Designing a minibinder against Kluyvera lysozyme

A tyrosine, with its broad aromatic ring, is the landmark of this site on Kluyvera lysozyme. It sits on a strand that follows a short helix and a loop. Each outcome and structure described here comes from a model's prediction, and none from an experiment.

Target sequence: MSTGITTPSPQGLEFIKRFQGLSLEKYRDAEGLWVIGYGHLIREGERFDGCLTHAQAEMLFEQDVENYRQWLCQGINAPLAQHQFDALLSLAFSLGLEGLRQSAIVQAINRRDFNAALAEWLREEEQQSSLAFQRQAEASLFQSTGL

Starting binder, 94 residues: MSILLKRYELTGYRNGAWQTLLQIILILIQETEDEEEKKYLEEAHEKLKKVPEEVREGKRKDLSDEAFERIDKAVEEKGYKAILEEVDKLLEEQ

Computed backbone of the complex, before any changes:
Amino acid sequence: MSTGITTPSPQGLEFIKRFQGLSLEKYRDAEGLWVIGYGHLIREGERFDGCLTHAQAEMLFEQDVENYRQWLCQGINAPLAQHQFDALLSLAFSLGLEGLRQSAIVQAINRRDFNAALAEWLREEEQQSSLAFQRQAEASLFQSTGL
Amino acid sequence: MSILLKRYELTGYRNGAWQTLLQIILILIQETEDEEEKKYLEEAHEKLKKVPEEVREGKRKDLSDEAFERIDKAVEEKGYKAILEEVDKLLEEQ
Repeated sequence: MSTGITTPSPQGLEFIKRFQGLSLEKYRDAEGLWVIGYGHLIREGERFDGCLTHAQAEMLFEQDVENYRQWLCQGINAPLAQHQFDALLSLAFSLGLEGLRQSAIVQAINRRDFNAALAEWLREEEQQSSLAFQRQAEASLFQSTGL
Repeated sequence: MSILLKRYELTGYRNGAWQTLLQIILILIQETEDEEEKKYLEEAHEKLKKVPEEVREGKRKDLSDEAFERIDKAVEEKGYKAILEEVDKLLEEQ
């Protein structure tokens, strides 16, 4: 049970949108995943015909934020500062719920081993991928009060 | 609104530069009331809609920062026809 921050800051939400970007129509990202809106991972059984409006993309974003927030509140056992929560929420958009459940980053945080968490966040495989800049920005945010 | 400003709002890890431009065009289509300007945007969208997939598949280079900035400046000077003209040039170079 965490006694720390359990909700994202407005700055954290903007950070996420900046890295996810907006797509009003579905497309496959660099990892081959189908996405729409602000990084909404399209689930089996969801259908998106035609273009979203911006309001619809915002609604999907808010739903995803709440789903990941709930998971982080239940799955993170260490108290988090605001900038740490915001960084993990950004990571959640990349990993999805299953990726979070299996994350070595989350496991290290639950051991209170933040150095190990950052090492996993910045591991060599991530630094050779299209995710490198985002992972570096998230790790920087996690270590500091953010910008 | 400046295309560069929209780029900062819409650019993400999952949206390369061609994909970002495509989303900007879709927003502009929704916002633009001038039918002639909208028609240029619709034509540009039609030409671009498969380009992000070509980039993902390694068949085409992503749009450079310099080309994106050139498009932004041209739109400010000449309107949305400039998007179509620059897209045609860039697609023919590849």

The binder approaches with its first three helices and the loop joining the first two. Each step makes one or two swaps in the running best, initially the starting binder, and is compared with it.

Step 1. Leu10Met leaves predicted affinity about level. In the binder's first helix, Leu10 packs against target Leu22 and shares a backbone hydrogen bond with it. The more flexible methionine keeps no steady contact, and binder Tyr13 loses its backbone bond to target Phe19. Binder Arg56 meets target Ala30, which may partly compensate. The starting binder remains the running best.

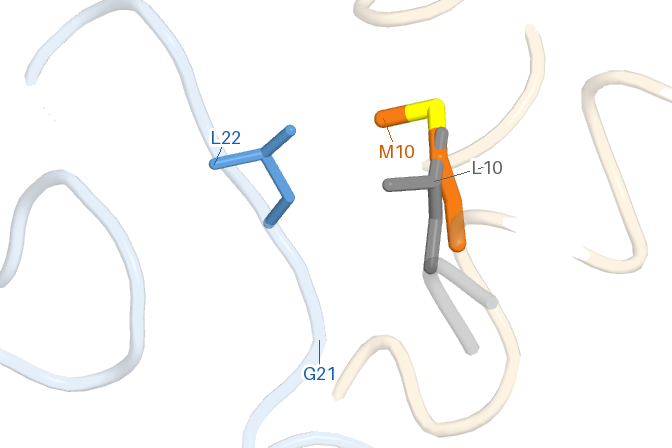
Leu10Met beside target Gly21 and Leu22, with the old side chain in gray, the new in orange and target residues in blue. Throughout, dashed lines are the polar contacts of just the one model drawn; a bond that most other predictions lack is treated as absent in the text.

Step 2. Tyr13Asp/Ile27Pro is strongly disfavored by the calculation, and no reliable binding pose emerges. Tyr13, in the binder's loop, had bonded through its backbone to target Phe19, while Ile27 in the second helix only grazed target Leu22 and Leu24. Proline may disrupt that helix, or aspartate may suit the loop's surroundings poorly. The effects cannot be separated, and both swaps are dropped.

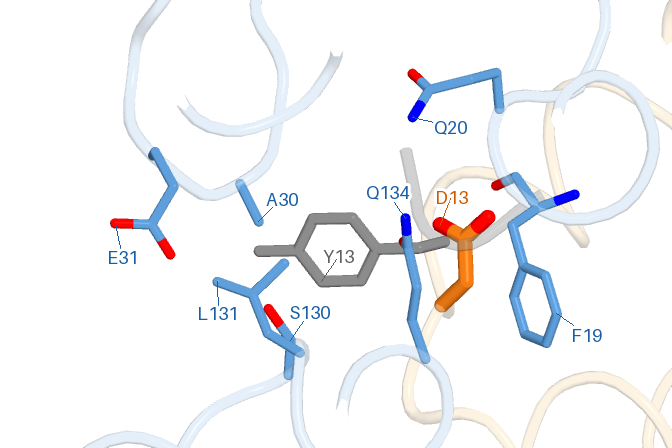
Tyr13Asp laid onto the earlier pose, near target Phe19, Gln20, Ser130 and Leu131.

Step 3. With Asn15Val, predicted affinity rises. The asparagine in the binder's loop only brushed target Gly21, Leu22 and Tyr27, whereas valine packs against them all. A compact nonpolar group plausibly suits this patch better than an amide that must shed water. Binder Arg14 also settles against target Gln20, and binder Gln23 gains a hydrogen bond to target Glu25. This becomes the running best.

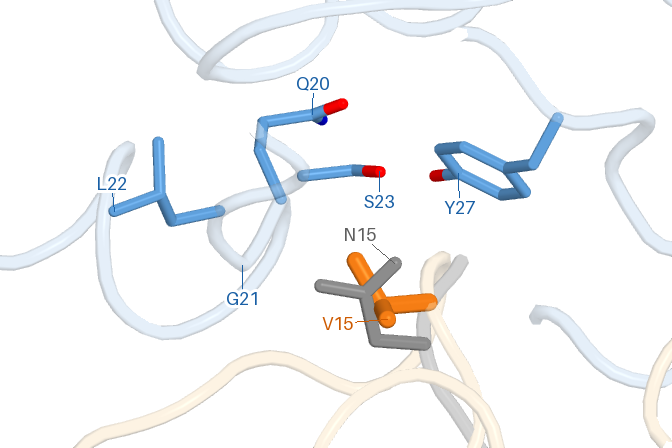
Asn15Val with target Gly21, Leu22 and Tyr27.

Step 4. Leu22Tyr is expected to be a much weaker binder, and the model cannot place it with confidence. The binder's Leu22, in its second helix, makes only glancing contact with target Glu25, so lost contacts explain little. The larger ring may crowd the interface or the binder's own fold. Leucine stays.

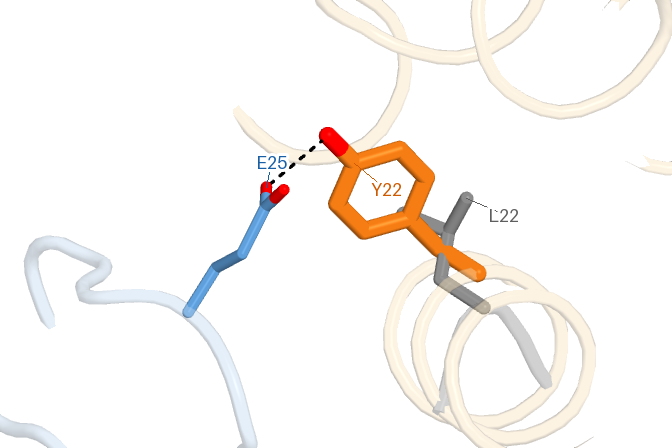
Leu22Tyr on the binder beside target Glu25.

Step 5. Arg56Leu is disfavored by the calculation. Arg56, in the binder's third helix, packs on target Arg28 and Asp29 despite sharing a positive charge with Arg28. Leucine removes that repulsion and packs on Asp29 and Ala30, but leaves Arg28. Binder Gln23 loses its bond to target Glu25, while binder Leu26 and Gln30 gain contacts with target Leu24 and Leu52, respectively. Arginine's reach, or its charge near Asp29, may outweigh the repulsion, and it is kept.

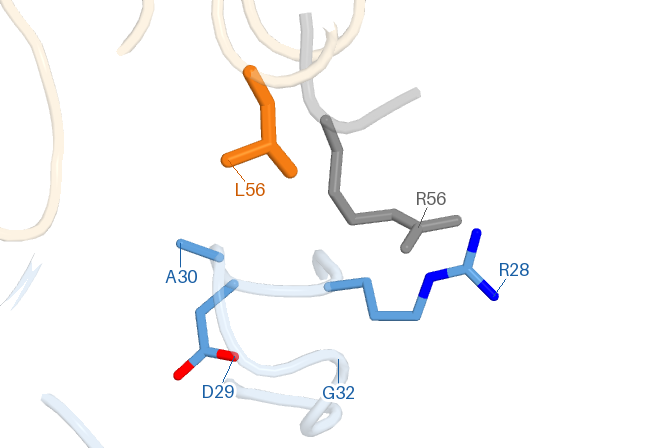
Arg56Leu with target Arg28, Asp29 and Ala30.

Step 6. Predicted affinity climbs sharply with Leu5Lys/Leu10Ile, both in the binder's first helix. Position 5 has no steady target contact before or after. Leu10 has lost its hold in the running best, and isoleucine restores the packing and backbone bond with target Leu22. Binder Tyr13 gains a backbone bond to target Arg18, Leu26 packs on target Leu24, and Gln30 bonds to the backbone of target Leu52. Isoleucine may seat the helix better, and lysine may suit an exposed position, but neither is tested alone. Both enter the running best.

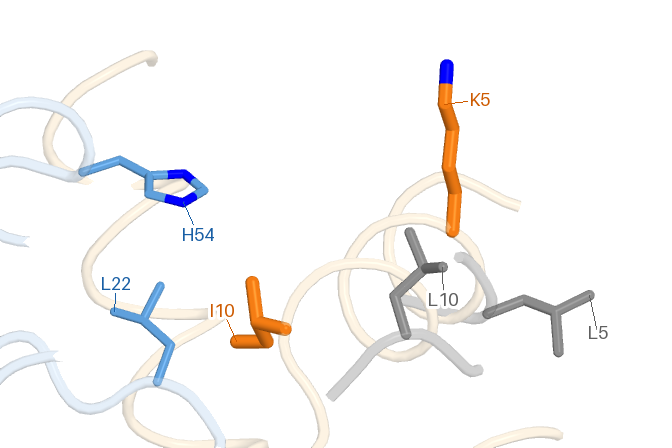
Leu5Lys/Leu10Ile, with the old binder laid onto the new pose, near target Leu22 and His54.

Step 7. Leu26Arg lowers predicted affinity. Leu26, in the binder's second helix, lies against target Leu24, Glu25 and Cys51. Arginine forms a salt bridge with Glu25 and keeps Cys51, but gives up Leu24. Binder Ile27, Gln30 and His45 pick up packing, while Ile10 loses its packing on target Leu22 and the binder's loop loses backbone bonds to target Arg18 and Phe19. The salt bridge apparently does not repay these losses, so leucine stays.

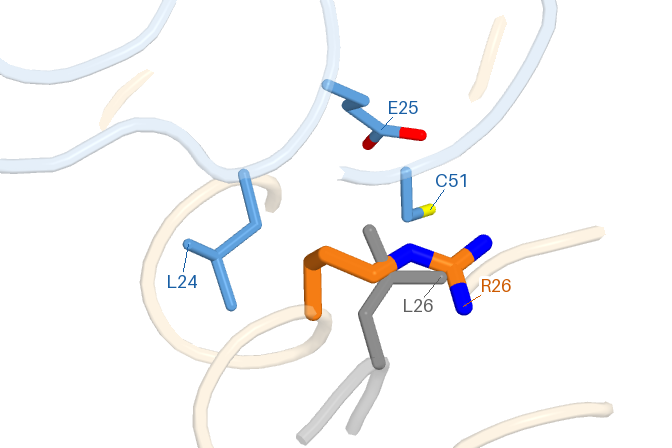
Leu26Arg with target Leu24, Glu25 and Cys51.

Step 8. The calculation rates Tyr13Gln about the same as the running best. Like tyrosine, glutamine in this loop position bonds through its backbone to target Arg18 and Phe19 and packs on Phe19 and Phe133. Binder Arg14 loses contact with target Val35, and Gln30 its bond to target Leu52, at little apparent cost. An aromatic ring seems dispensable here, though Tyr13 is retained.

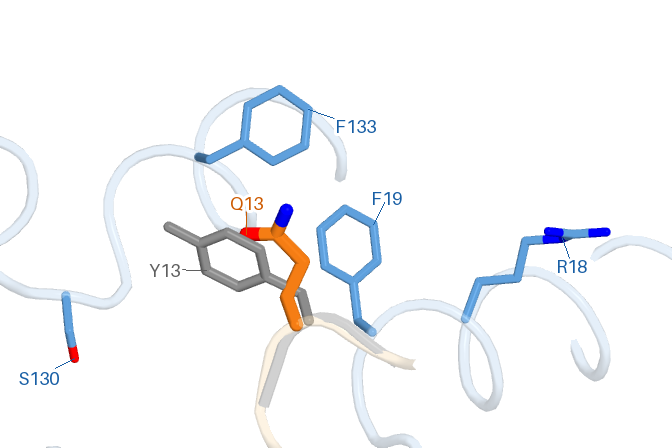
Tyr13Gln with target Arg18, Phe19 and Phe133.

Step 9. Gln19Arg is expected to be a stronger binder. Gln19, in the binder's second helix, hydrogen-bonds to target Ser23 and packs on target Tyr27. Arginine keeps only the packing, and binder Gln23 loses its bond to target Glu25, so the contacts alone do not explain the gain. Arginine's long chain and flat, charged tip may lie especially well against an aromatic ring. The swap joins the running best.

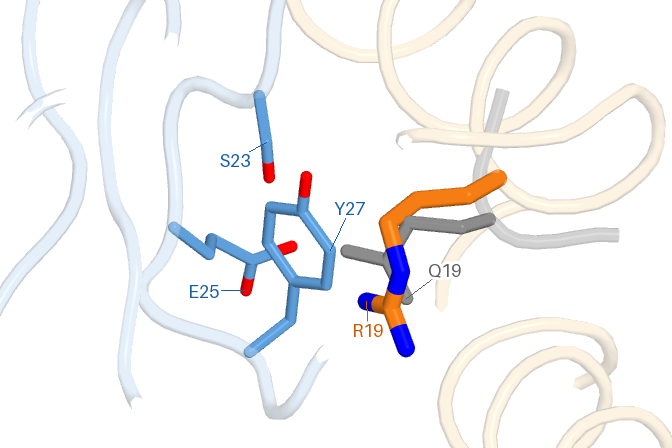
Gln19Arg with target Ser23, Glu25 and Tyr27.

Step 10. Leu26Asp sends predicted affinity down steeply. The packing on target Leu24, Glu25 and Cys51 disappears, and a negative charge now sits near Glu25. Binder Glu9 also loses its hydrogen bond with target Arg18. Taken with step 7, this suggests that position 26 needs nonpolar bulk, and that a short, repelling side chain costs more than a long, attracting one. Leucine stays.

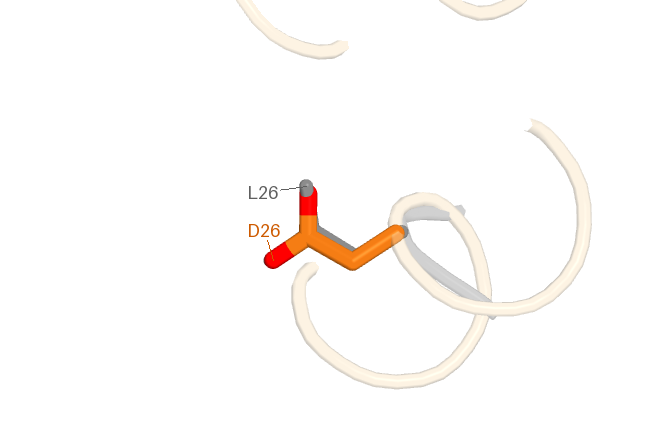
Leu26Asp, with the old binder laid onto the new pose and no target residue close enough to draw.

Step 11. The calculation heavily disfavors Gly12Ala/Leu22Met. Gly12, in the binder's loop, skims the target from Lys17 to Gly21, and alanine packs on Phe19 and Gln20. Methionine, like the leucine it replaces, hardly reaches target Glu25. Binder Gln23 regains its bond to Glu25, but Glu9, Thr11 and Tyr13 all lose their backbone-mediated bonds with target Arg18. The added methyl may push the loop out of place, although methionine could also be responsible. Neither swap is kept.

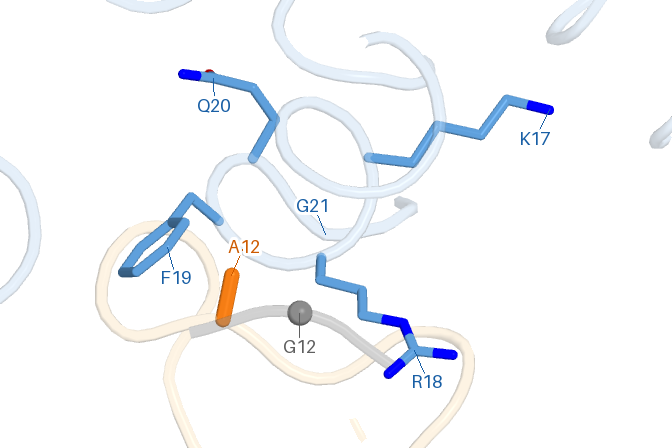
Gly12Ala beside the target stretch from Lys17 to Gly21.

Step 12. Tyr13Val is expected to bind far more weakly. Valine keeps the backbone bonds to target Arg18 and Phe19 and the packing on Phe19 and Phe133, so the contacts offer no explanation. Since glutamine is tolerated, valine may be too short, or its branching next to the backbone may strain the loop. Tyrosine stays.

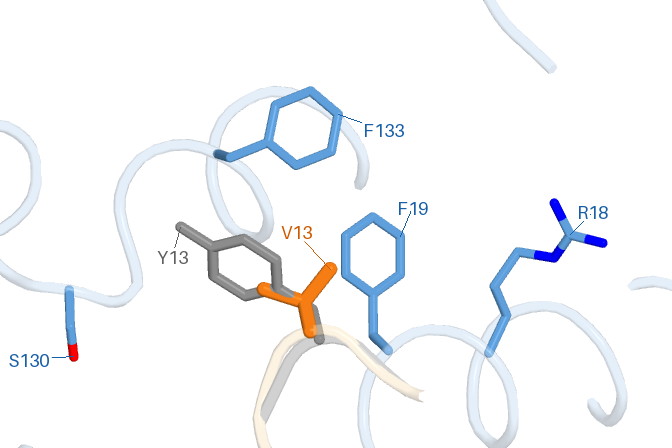
Tyr13Val with target Arg18, Phe19 and Phe133.

Step 13. Predicted affinity falls a long way with Val15Lys/Arg19Asp, and the pose becomes uncertain. Binder Val15 had packed on target Gly21, Leu22 and Tyr27, and binder Arg19 on Tyr27 as well. Lysine brings charge to a largely nonpolar patch, and aspartate lacks arginine's reach. Either could account for the fall, and both are dropped.

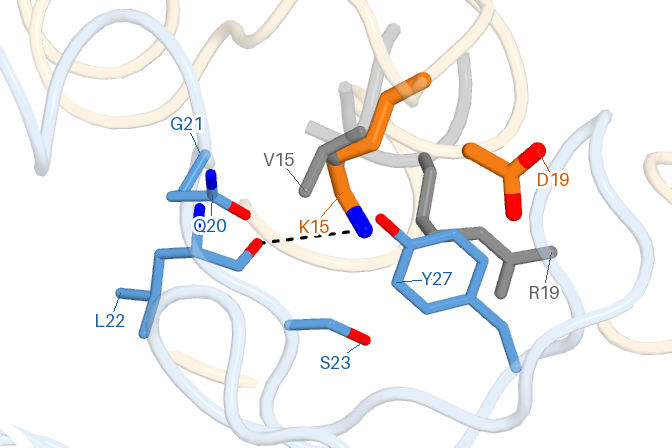
Val15Lys/Arg19Asp with target Gly21, Leu22, Ser23 and Tyr27.

Step 14. Arg19Ser is strongly disfavored by the calculation. Serine makes no steady target contact, leaving target Tyr27 without this partner, and binder Arg14 slips off target Val35. Both glutamine and arginine reach the ring, so length probably matters at position 19. Arginine stays.

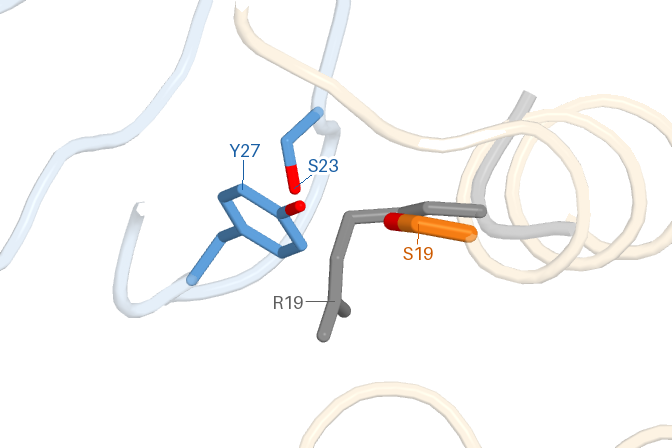
Arg19Ser with target Ser23 and Tyr27.

Step 15. Tyr13Lys/Glu53Trp brings a large drop in predicted affinity, with no dependable pose. Binder Tyr13 had rested on target Phe19 and Phe133, and Glu53, in the binder's third helix, had formed a salt bridge with target Arg28. Lysine puts a positive charge near target Arg18, and tryptophan cannot make the salt bridge. Their shares of the loss are unknown, and neither is kept.

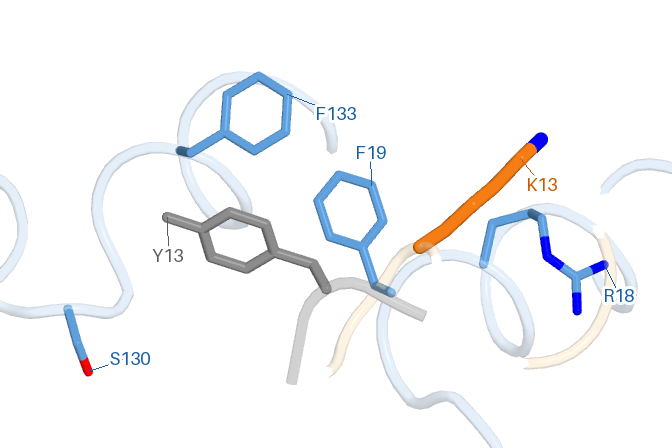
Tyr13Lys laid onto the earlier pose, near target Arg18, Phe19 and Phe133.

The best design overall is the one from step 9, Leu5Lys/Leu10Ile/Asn15Val/Gln19Arg. It is expected to be a much stronger binder than the start, and its interface is predicted with confidence.

Final binder: MSILKKRYEITGYRVGAWRTLLQIILILIQETEDEEEKKYLEEAHEKLKKVPEEVREGKRKDLSDEAFERIDKAVEEKGYKAILEEVDKLLEEQ

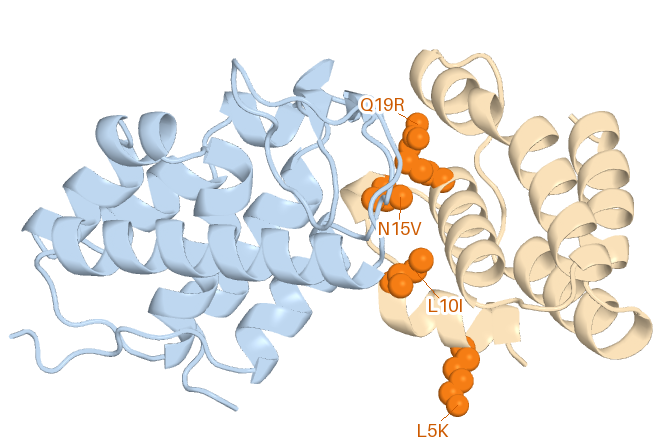
The final complex, with the target in pale blue, the binder in pale orange and the changed side chains as orange spheres.

The predictions favor a binder whose residues 9 to 14 lie close along the target, making backbone hydrogen bonds with target Arg18, Phe19 and Leu22. The preferred design has isoleucine at binder position 10, adopted together with Lys5, and glycine at 12. Position 13 accepts tyrosine or glutamine against target Phe19 and Phe133. Target Tyr27 is best served by a compact nonpolar residue at 15 and a long arginine at 19, while target Leu24 and Cys51 suit leucine at 26.

Around these, binder Gln23 and Gln30 bond to the target backbone, and binder Arg14 and Glu53 pair with target Asp29 and Arg28, though none is varied alone. The calculation disfavors either charge tried at binder position 26, serine at 19, valine at 13, tyrosine at 22 and leucine in place of Arg56. It also warns against gaining a local contact at the expense of the loop's backbone bonds.